# Nanobody swaps against a UTRA domain-containing protein

The target is a UTRA domain-containing protein from Erysipelotrichaceae: MYRIKRLYYLDGKPYIYFTHYLPGNIKLDHIEDDNAFSIYMQLYKNKQFISNFHDEFYIEEPEEYILKALELEKGPLLGRKRMTYNENGEVIEVSFAQYNTKIHHYVIDYQA

The starting nanobody, numbered sequentially along its chain: QVQLVESGGGLVQAGGSLRLSCAVSGRTSNIDFVGWFRQAPGKEREFVATILLKFDVALYADSVKGRFTISRDTAKNMVFLQMNSLKIEDTALYYCAVELESEEVEVVDGNEFDYWGQGTQVTVSS

Co-folded model of the target and the binder:
């Protein structure tokens, strides 16, 4: 199993701390420290075709190293747990994210 | 310092079931995930299943999905692998492994965990 921790910036400010978990049979390309790397493109390259997501949102007190990476003194922060499913209903990726919503809100638009 | 002791291996007929246990001891507060790996003679070690301890979420290799279930007993620091519908191809030495939480922004190779057990042999006969 792979664990990938990435820090995403918005307008030069640390916005999201991501932690991704992938099955160990996924083959990753060379991972560079640029924002062009996409976990979902890696899944696609490994013939894992995303069907749907399951997202859970919560308020959390993050670990101190996450606060430090986000350049924050204290929480709480908006947390997201995501389960990514393929076309066979199998989990192919699990991720956890901590958002600095003072930089940008988390926005969800639904189709009804 | 984390110590891992596997148990529950043995000989079983194809189609049968086994339950492996991994007792985790030592400095367990910083464990991110616990995984099961296996190695058949002359082959590379391969990923089987993992459980994310903080969130109680599991990931599986394609070859074992629907047949194997990883679980844990938080109170006893035990991790289990329930193996059903066993095949001859499942014959291997099964390892429990632990990956600690890391503060670094990094990629961790899925086959290089911080601590490993000694392994327990599973032999599936026809």
């Amino acid at each position: 199993m792979y664990r990938i921790k990435r820090l995403y910036y918005l307008d030069g400010k640390p916005y999201i701390y991501f932690t991704h978990y992938l099955p160990g049979n996924i083959k990753l390309d060379h991972i560079e420290d640029d924002n062009a790397f996409s976990i979902y493109m890696q899944l696609y390259k490994n013939k894992q075709f995303i069907s749907n997501f399951h997202d859970e949102f919560y308020i959390e007190e993050p670990e101190e190293y996450i606060l430090k990476a986000l350049e924050l003194e204290k929480g709480p922060l908006l947390g997201r747990k995501r389960m990514t499913y393929n076309e066979n209903g199998e989990v192919i990726e699990v991720s956890f994210a901590q958002y600095n919503t003072k930089i940008h809100h988390y926005v969800i638009d639904y189709q009804a | 310092q984390v110590q891992l002791v596997e148990s529950g291996g043995g000989l079983v007929q194809a189609g049968g079931s086994l339950r492996l246990s991994c007792a985790v001891s030592g400095r367990t507060s910083n464990i991110d995930f616990v995984g099961w790996f296996r190695q058949a003679p002359g082959k590379e070690r391969e990923f089987v299943a993992t459980i994310l301890l903080k969130f109680d979420v599991a990931l599986y290799a394609d070859s074992v999905k629907g047949r194997f279930t990883i679980s844990r007993d938080t109170a006893k620091n035990m991790v289990f692998l329930q193996m059903n519908s066993l095949k001859i191809e499942d014959t291997a030495l099964y390892y429990c492994a632990v990956e600690l939480e890391s503060e670094e922004v990094e990629v961790v190779d899925g086959n290089e965990f911080d601590y490993w057990g000694q392994g327990t042999q599973v032999t599936v006969s026809s």

Every structure and binding effect described here is computed; none has been measured.

## Phe33Ile, Leu59Phe and Val108Thr

Q: Could swapping Phe33Ile, Leu59Phe and Val108Thr together weaken the interaction with the target?

A: Unlikely; binding is predicted to stay about the same, so the starting design remains the current lead. In CDR1, Ile33 keeps Met1 and Tyr21 of the target but loses Arg3. In CDR2, Phe59 keeps Met1 and Val91, gains Pro23, and gives up Tyr21, Leu22 and Val94. Thr108, in CDR3, keeps its backbone pairing with Arg3. Gains and losses may roughly cancel.

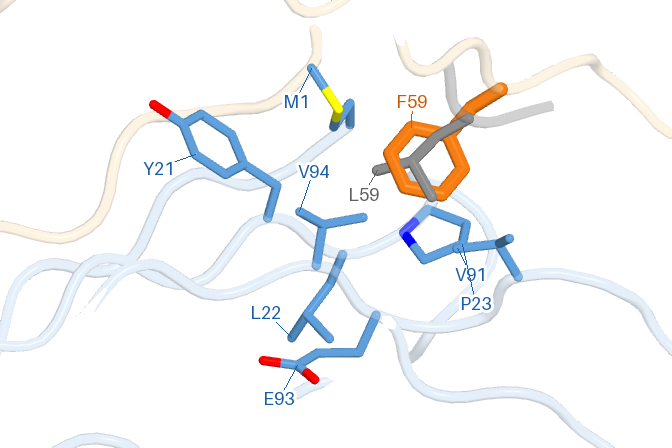
Leu59Phe beside target residues Met1, Tyr21, Leu22, Pro23, Val91, Glu93 and Val94, with the old side chain gray, the new one orange and the target blue. Here and below, any dashes link polar atoms that lie close in one sampled model; the text goes by what most predictions agree on, which may be fewer bonds.

## Asp32Gln, Thr50Gln and Glu101Tyr

Q: Should the Asp32Gln, Thr50Gln, Glu101Tyr mutant go into the affinity-maturation round?

A: No; it is predicted to undermine binding severely, and the current lead stays. In the lead, Asp32 (CDR1) forms a salt bridge with the target's Arg3 and a hydrogen bond to Tyr21. Glu101 (CDR3) bridges to Lys5 and hydrogen-bonds to Tyr65, while Thr50 (CDR2) rests on Met1. The mutant has no dependable modelled pose, so its new contacts can't be read. Losing two negative charges that face basic residues is a plausible cause, though the swaps aren't separated.

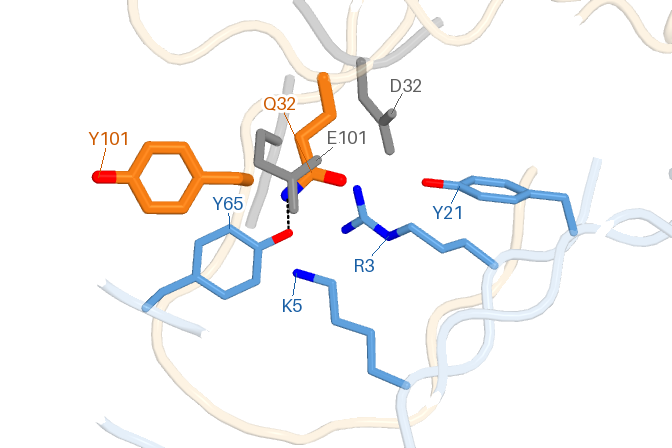
Asp32Gln and Glu101Tyr beside target residues Arg3, Lys5, Tyr21 and Tyr65.

## Phe55Met and Phe113Trp

Q: Would Phe55Met with Phe113Trp strengthen how the binder grips the target?

A: No, the grip is predicted to be far weaker, and the current lead stays. Phe55, in CDR2, stacks against the target's Phe96; Phe113, late in CDR3, only grazes Met1. Methionine is nonpolar but lacks an aromatic ring, which may matter beside Phe96. The model can't place this mutant reliably, and either swap could be responsible.

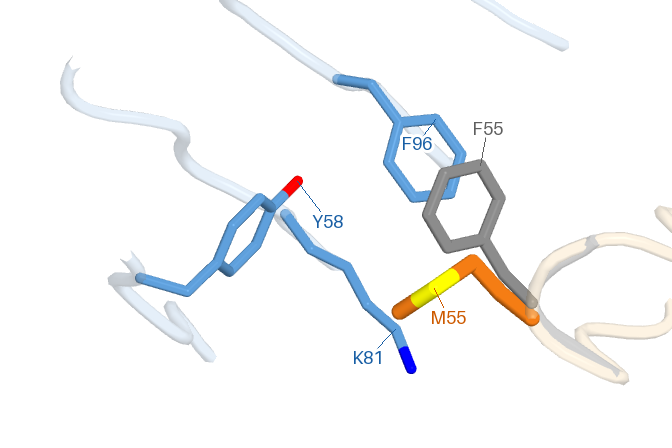
Phe55Met, laid onto the earlier design's pose, beside target residues Tyr58, Lys81 and Phe96.

## Glu101Tyr, Ser102Trp and Val105Glu

Q: What's the binding outcome of combining Glu101Tyr, Ser102Trp and Val105Glu?

A: A large predicted reduction; the current lead stays. All three sit in CDR3. Glu101 contributes its bonds to the target's Lys5 and Tyr65, Ser102 a backbone hydrogen bond to Lys5, and Val105 nonpolar packing against Arg6 and Tyr17. The swaps remove one acid and put another where a greasy side chain was, which may disturb both spots. No trustworthy pose emerges, so the damage can't be apportioned.

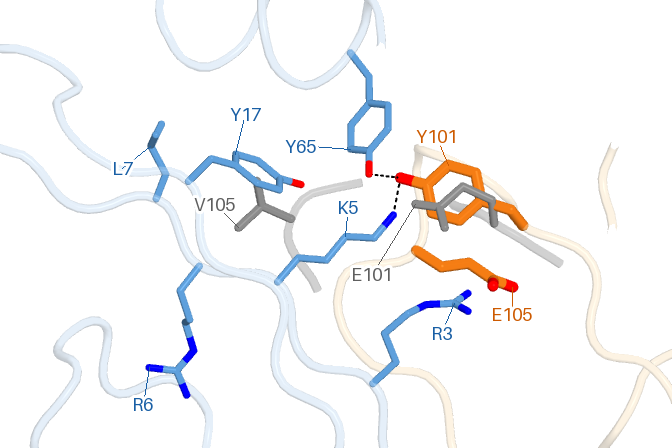
Glu101Tyr and Val105Glu beside target residues Arg3, Lys5, Arg6, Leu7, Tyr17 and Tyr65.

## Gly110Pro

Q: Does Gly110Pro strengthen how the binder holds onto the target?

A: No, binding is predicted to stay roughly where it was, and the current lead stays. Gly110, in CDR3, pairs backbone to backbone with the target's Met1. Pro110 keeps that pairing and adds packing on Met1, Tyr2 and Gly24, as expected from a larger nonpolar residue. Elsewhere, Phe47 loses Met1, while Val57 and Leu59 lose Val94, which may offset the gain.

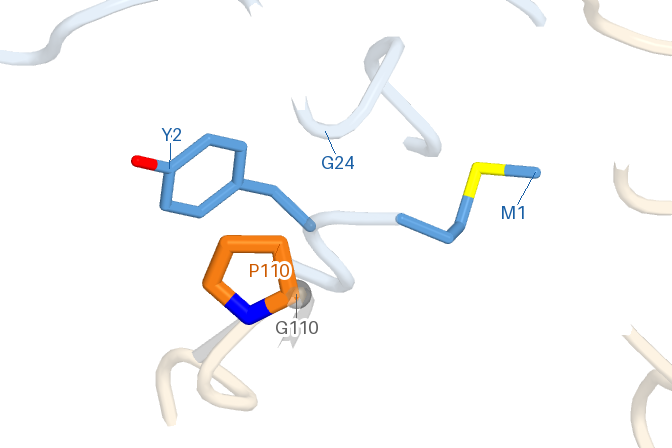
Gly110Pro beside target residues Met1, Tyr2 and Gly24.

## Leu59Ser, Ser102Pro and Val107Ile

Q: Does the Leu59Ser, Ser102Pro, Val107Ile variant bind the target more tightly than the current lead does?

A: No, less tightly, by prediction, so the lead stays. Leu59 spreads over the target's Met1, Tyr21, Leu22, Val91 and Val94; Ser59 only brushes Met1. Pro102 packs on Arg3 but loses the backbone hydrogen bond to Lys5. Ile107 keeps Ile4 and Ile31. A small polar serine is probably a poor replacement in this nonpolar patch, though the trial doesn't isolate it.

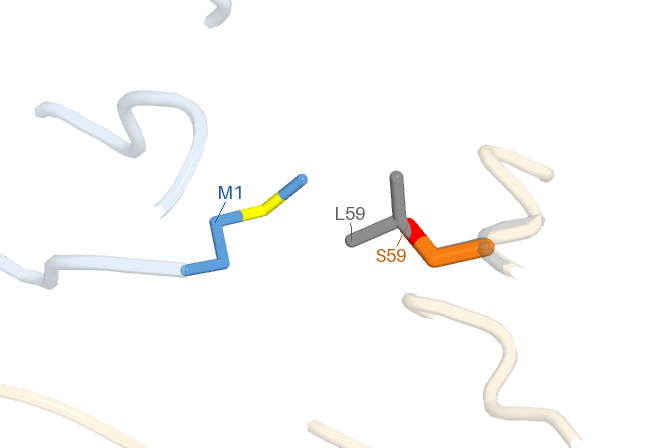
Leu59Ser beside target residue Met1, with the old binder laid onto the new pose.

## Asp32Val, Leu52Ile and Phe113Asn

Q: Could Asp32Val, Leu52Ile and Phe113Asn weaken the interaction with the target?

A: Yes, this mutant likely weakens it, according to the model, and the current lead stays. Val32 still packs on the target's Tyr21, but an uncharged side chain can't keep the salt bridge with Arg3. Ile52, in CDR2, retains Tyr21 and Val94 while losing Met1, and Asn113 has no steady contact. The lost charge pair is the likeliest contributor, not a proven one.

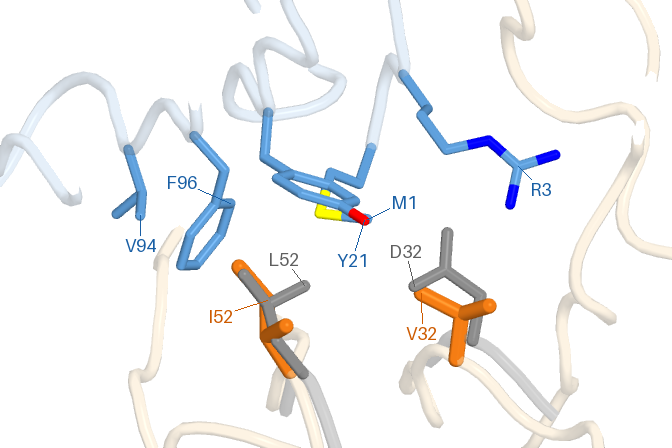
Leu52Ile and Asp32Val beside target residues Met1, Arg3, Tyr21, Val94 and Phe96.

## Glu104Ser and Val107Pro

Q: Should Glu104Ser with Val107Pro go into the affinity-maturation round?

A: No; the pair is predicted to undermine binding severely, and the current lead stays. In CDR3, Glu104 makes only slight contact with the target's Lys5 and Tyr17, whereas Val107 packs on Ile4 and Ile31. With no reliable pose for the mutant, the contacts can't say which swap does the harm. Proline's restricted backbone may not suit this stretch of the loop.

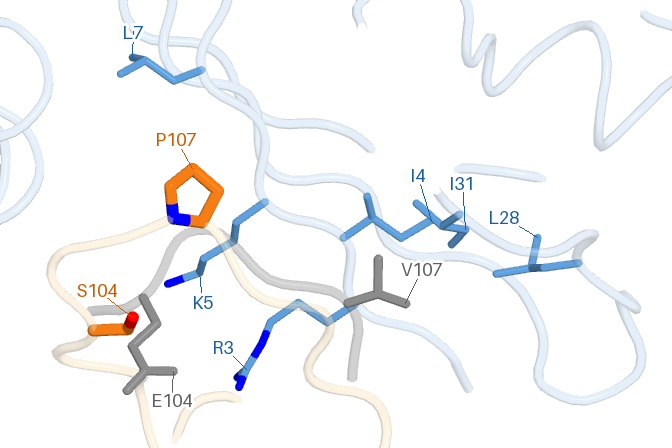
Val107Pro and Glu104Ser, laid onto the earlier design's pose, beside target residues Arg3, Ile4, Lys5, Leu7, Leu28 and Ile31.

## Glu103Ala

Q: Would Glu103Ala strengthen how the binder grips the target?

A: No, it is predicted to weaken the grip, and the current lead stays. Glu103, in CDR3, packs on the target's Tyr65, and so does Ala103. The contact list therefore doesn't explain the drop. Alanine is smaller and uncharged, so lost bulk or lost charge may contribute.

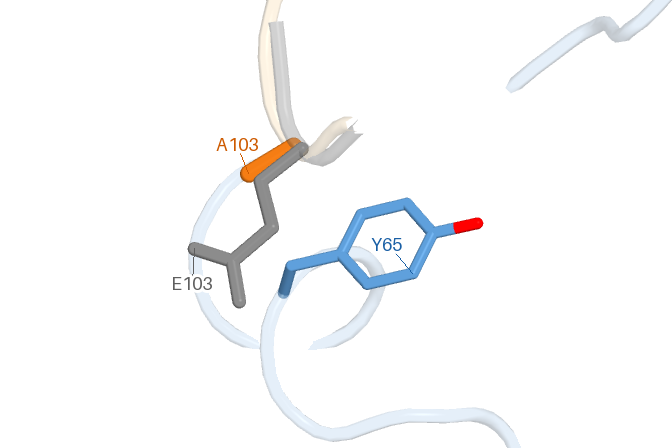
Glu103Ala beside target residue Tyr65.

## Val57Ile, Leu59Ile and Glu101Tyr

Q: What's the binding outcome of Val57Ile, Leu59Ile and Glu101Tyr together?

A: A large predicted reduction, leaving the current lead in place. In CDR2, Val57 packs on the target's Met83 and Val94, and Leu59 covers its broad patch around Met1. Both isoleucines stay nonpolar, whereas Tyr101 removes the charge that pairs with Lys5, so that third swap is a natural suspect. Still, the mutant lacks a dependable pose and nothing here isolates the cause.

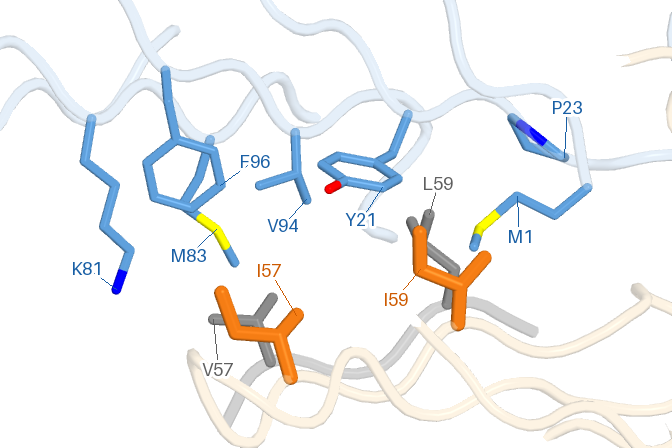
Leu59Ile and Val57Ile beside target residues Met1, Tyr21, Pro23, Lys81, Met83, Val94 and Phe96.

## Phe33Tyr and Val105Ile

Q: Does Phe33Tyr with Val105Ile strengthen how the binder holds onto the target?

A: Yes, it is predicted to strengthen binding, and this mutant becomes the current lead. Tyr33 keeps Phe33's contacts with the target's Met1, Arg3 and Tyr21. Ile105 holds Arg6 and Tyr17 and adds Lys5, consistent with its slightly larger nonpolar side chain. Leu59 loses Val94. The two swaps arrive together, so neither can claim the gain.

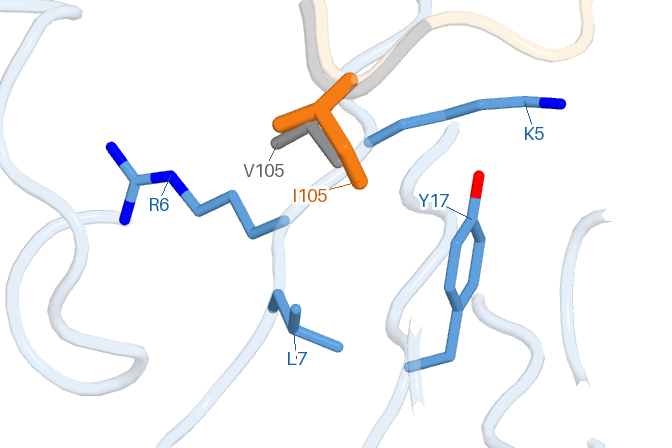
Val105Ile beside target residues Lys5, Arg6, Leu7 and Tyr17.

## Asp109Gly

Q: Does the Asp109Gly variant bind the target more tightly than the current lead does?

A: Yes, more tightly, by prediction, and Gly109 joins the lead. Both Asp109 and Gly109, in CDR3, merely skim the target's Met1 and Tyr2. Meanwhile Glu106 loses its salt bridge with Arg3, and Val108 its packing there. Those changes don't explain an improvement, so the reason remains open.

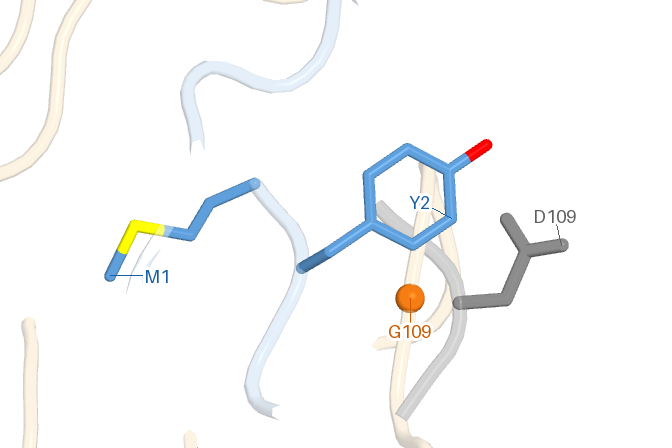
Asp109Gly beside target residues Met1 and Tyr2.

## Tyr33Phe and Ile105Val

Q: Could Tyr33Phe and Ile105Val weaken the interaction with the target?

A: Yes, they likely weaken it, so the model favors keeping the current lead. Phe33 loses the target's Arg3, and Val105 keeps Arg6 but loses Tyr17. Glu106 regains its salt bridge with Arg3, evidently without compensating. The smaller valine may cover less surface, but the paired swaps again leave the credit shared.

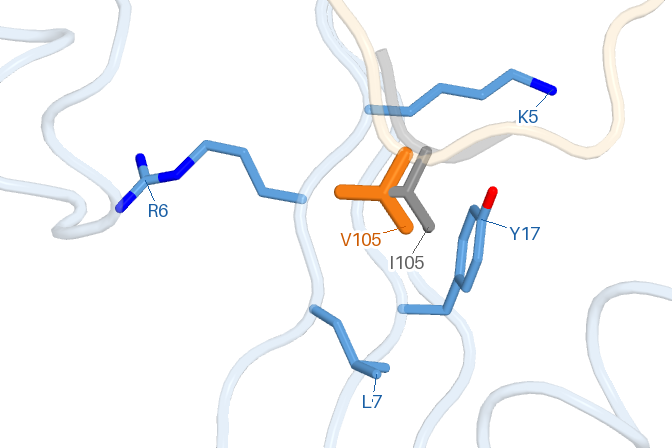
Ile105Val beside target residues Lys5, Arg6, Leu7 and Tyr17.

## Leu52Ile, Ala58Thr and Gly110Pro

Q: Should the Leu52Ile, Ala58Thr, Gly110Pro mutant go into the affinity-maturation round?

A: Yes; it is predicted to boost binding, and all three swaps enter the current lead. Ile52 keeps the target's Tyr21 but loses Val94, and residue 58 has no steady contact before or after. Pro110 keeps its backbone pairing with Met1 and packs on Met1, Tyr2 and Gly24. Nearby, Lys54 gains a salt bridge with Glu60 and packing on Phe96, while Phe55 gains Tyr58. These added contacts may outweigh Phe47's loss of Pro23 and Gly24, but no single swap earns the credit.

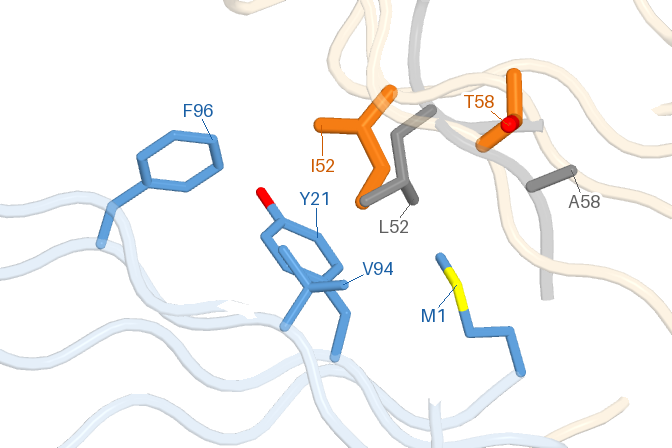
Leu52Ile and Ala58Thr beside target residues Met1, Tyr21, Val94 and Phe96.

## Asp32Tyr, Val57Ala and Val107Ala

Q: Would Asp32Tyr, Val57Ala and Val107Ala strengthen how the binder grips the target?

A: No, the predicted grip is far weaker, and the current lead stays. Asp32 gives up its charge, needed for the salt bridge with the target's Arg3. Val57, which packs on Lys81, Met83 and Val94, and Val107, on Ile4 and Ile31, both shrink to alanine. Lost charge and lost nonpolar bulk may each contribute; without a reliable pose, their shares are unknown.

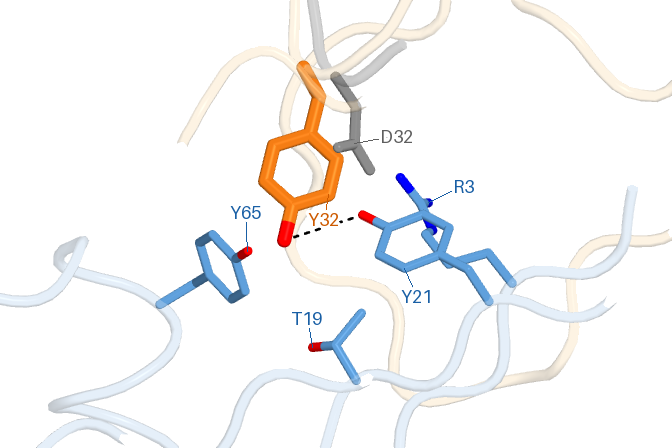
Asp32Tyr beside target residues Arg3, Thr19, Tyr21 and Tyr65.

## Val57Pro, Glu103Asp and Glu106Gly

Q: What's the binding outcome of Val57Pro, Glu103Asp and Glu106Gly?

A: An improvement, by prediction, and the trio joins the current lead. Pro57 keeps the target's Met83 and Val94 but loses Lys81. Asp103 preserves both the negative charge and the packing on Tyr65, and Gly106 retains its backbone pairing with Lys5. Phe47 gains Met1 and Pro23, and Ile52 gains Val94, while Val108 loses Arg3. The extra nonpolar packing may help, but the swaps aren't tested separately.

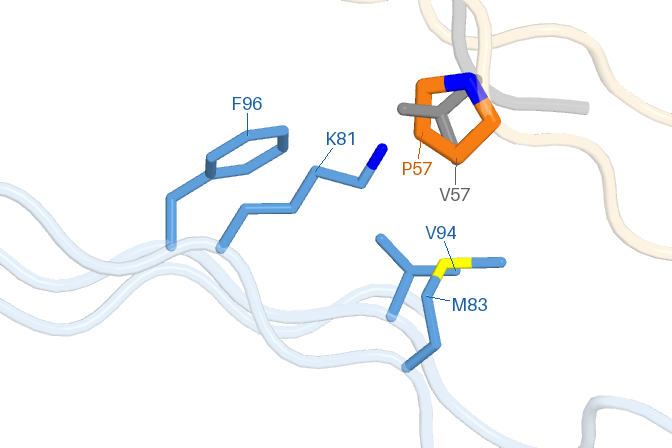
Val57Pro beside target residues Lys81, Met83, Val94 and Phe96.

## Asp32Thr, Leu100Ile and Ile105Lys

Q: Does the Asp32Thr, Leu100Ile, Ile105Lys mutant strengthen how the binder holds onto the target?

A: No, binding is predicted to get weaker, and the current lead stays. Thr32 only touches the target's Tyr21 lightly, without the salt bridge to Arg3. Ile100 loses the backbone hydrogen bond to Arg3. Lys105 trades firm packing on Lys5, Arg6 and Tyr17 for glancing contacts; a charged side chain probably suits that spot less than a nonpolar one. New backbone hydrogen bonds from Glu104 and Gly106 to Arg3 don't rescue the result.

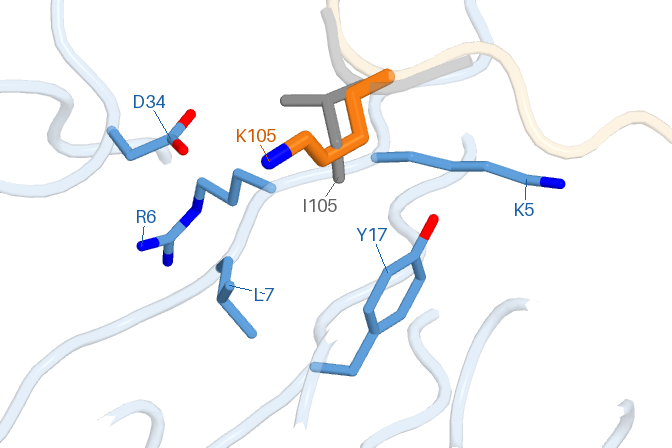
Ile105Lys beside target residues Lys5, Arg6, Leu7, Tyr17 and Asp34.

## Ile52Arg

Q: Does the Ile52Arg variant bind the target more tightly than the current lead does?

A: No, far less tightly, by prediction, so the lead is unchanged. Ile52 packs on the target's Tyr21 and Val94. Arginine is longer and positively charged, probably a poor fit for this largely nonpolar patch. The mutant has no dependable pose, but here a single swap accounts for the whole drop.

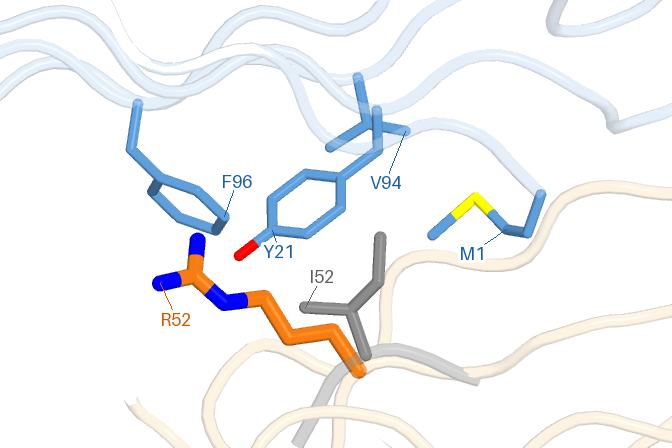
Ile52Arg, laid onto the earlier design's pose, beside target residues Met1, Tyr21, Val94 and Phe96.

## The final design

The last lead is the overall best, predicted to bind far better than the start: QVQLVESGGGLVQAGGSLRLSCAVSGRTSNIDYVGWFRQAPGKEREFVATIILKFDPTLYADSVKGRFTISRDTAKNMVFLQMNSLKIEDTALYYCAVELESDEIGVVGPNEFDYWGQGTQVTVSS

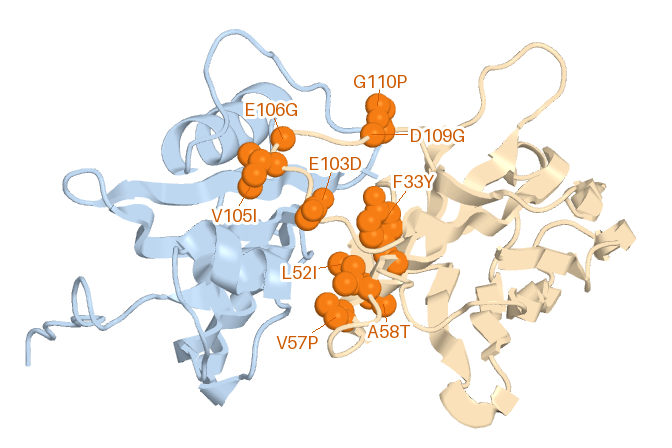
The whole final complex, with the target pale blue, the binder pale orange and the side chains that differ from the start shown as orange spheres.

## What this target wants from a binder

Q: Which positions carry the interface, and what does each need?

A: The predictions favor acids facing the target's basic strand: Asp32 and Glu99 toward Arg3, and Glu101 toward Lys5. Every replacement of Asp32 or Glu101 tried does worse, though always alongside other swaps. Position 103 also seems to prefer an acid: alanine alone weakens predicted binding, while aspartate sits in an improved combination.

CDR2 needs nonpolar cover for Met1, Tyr21 and Val94. Position 52 accepts leucine or isoleucine but not arginine; leucine remains the best-supported choice at 59, and an aromatic at 55. Proline at 57 appears in a winning combination. In CDR3, isoleucine at 105 looks better than valine, and charged replacements there fare poorly in combination. Keep valine at 107.

Near Met1, glycine at 109 helps on its own, while proline at 110 is neutral alone and part of a later gain.

Q: What is best avoided?

A: The predictions advise against removing the acids at 32 and 101, placing charge at 52 or 105, or putting a small polar residue at 59. Lys65, which pairs with the target's Glu90, and Asp62, which sits near that same acid with like charge, are never varied, so their value remains untested.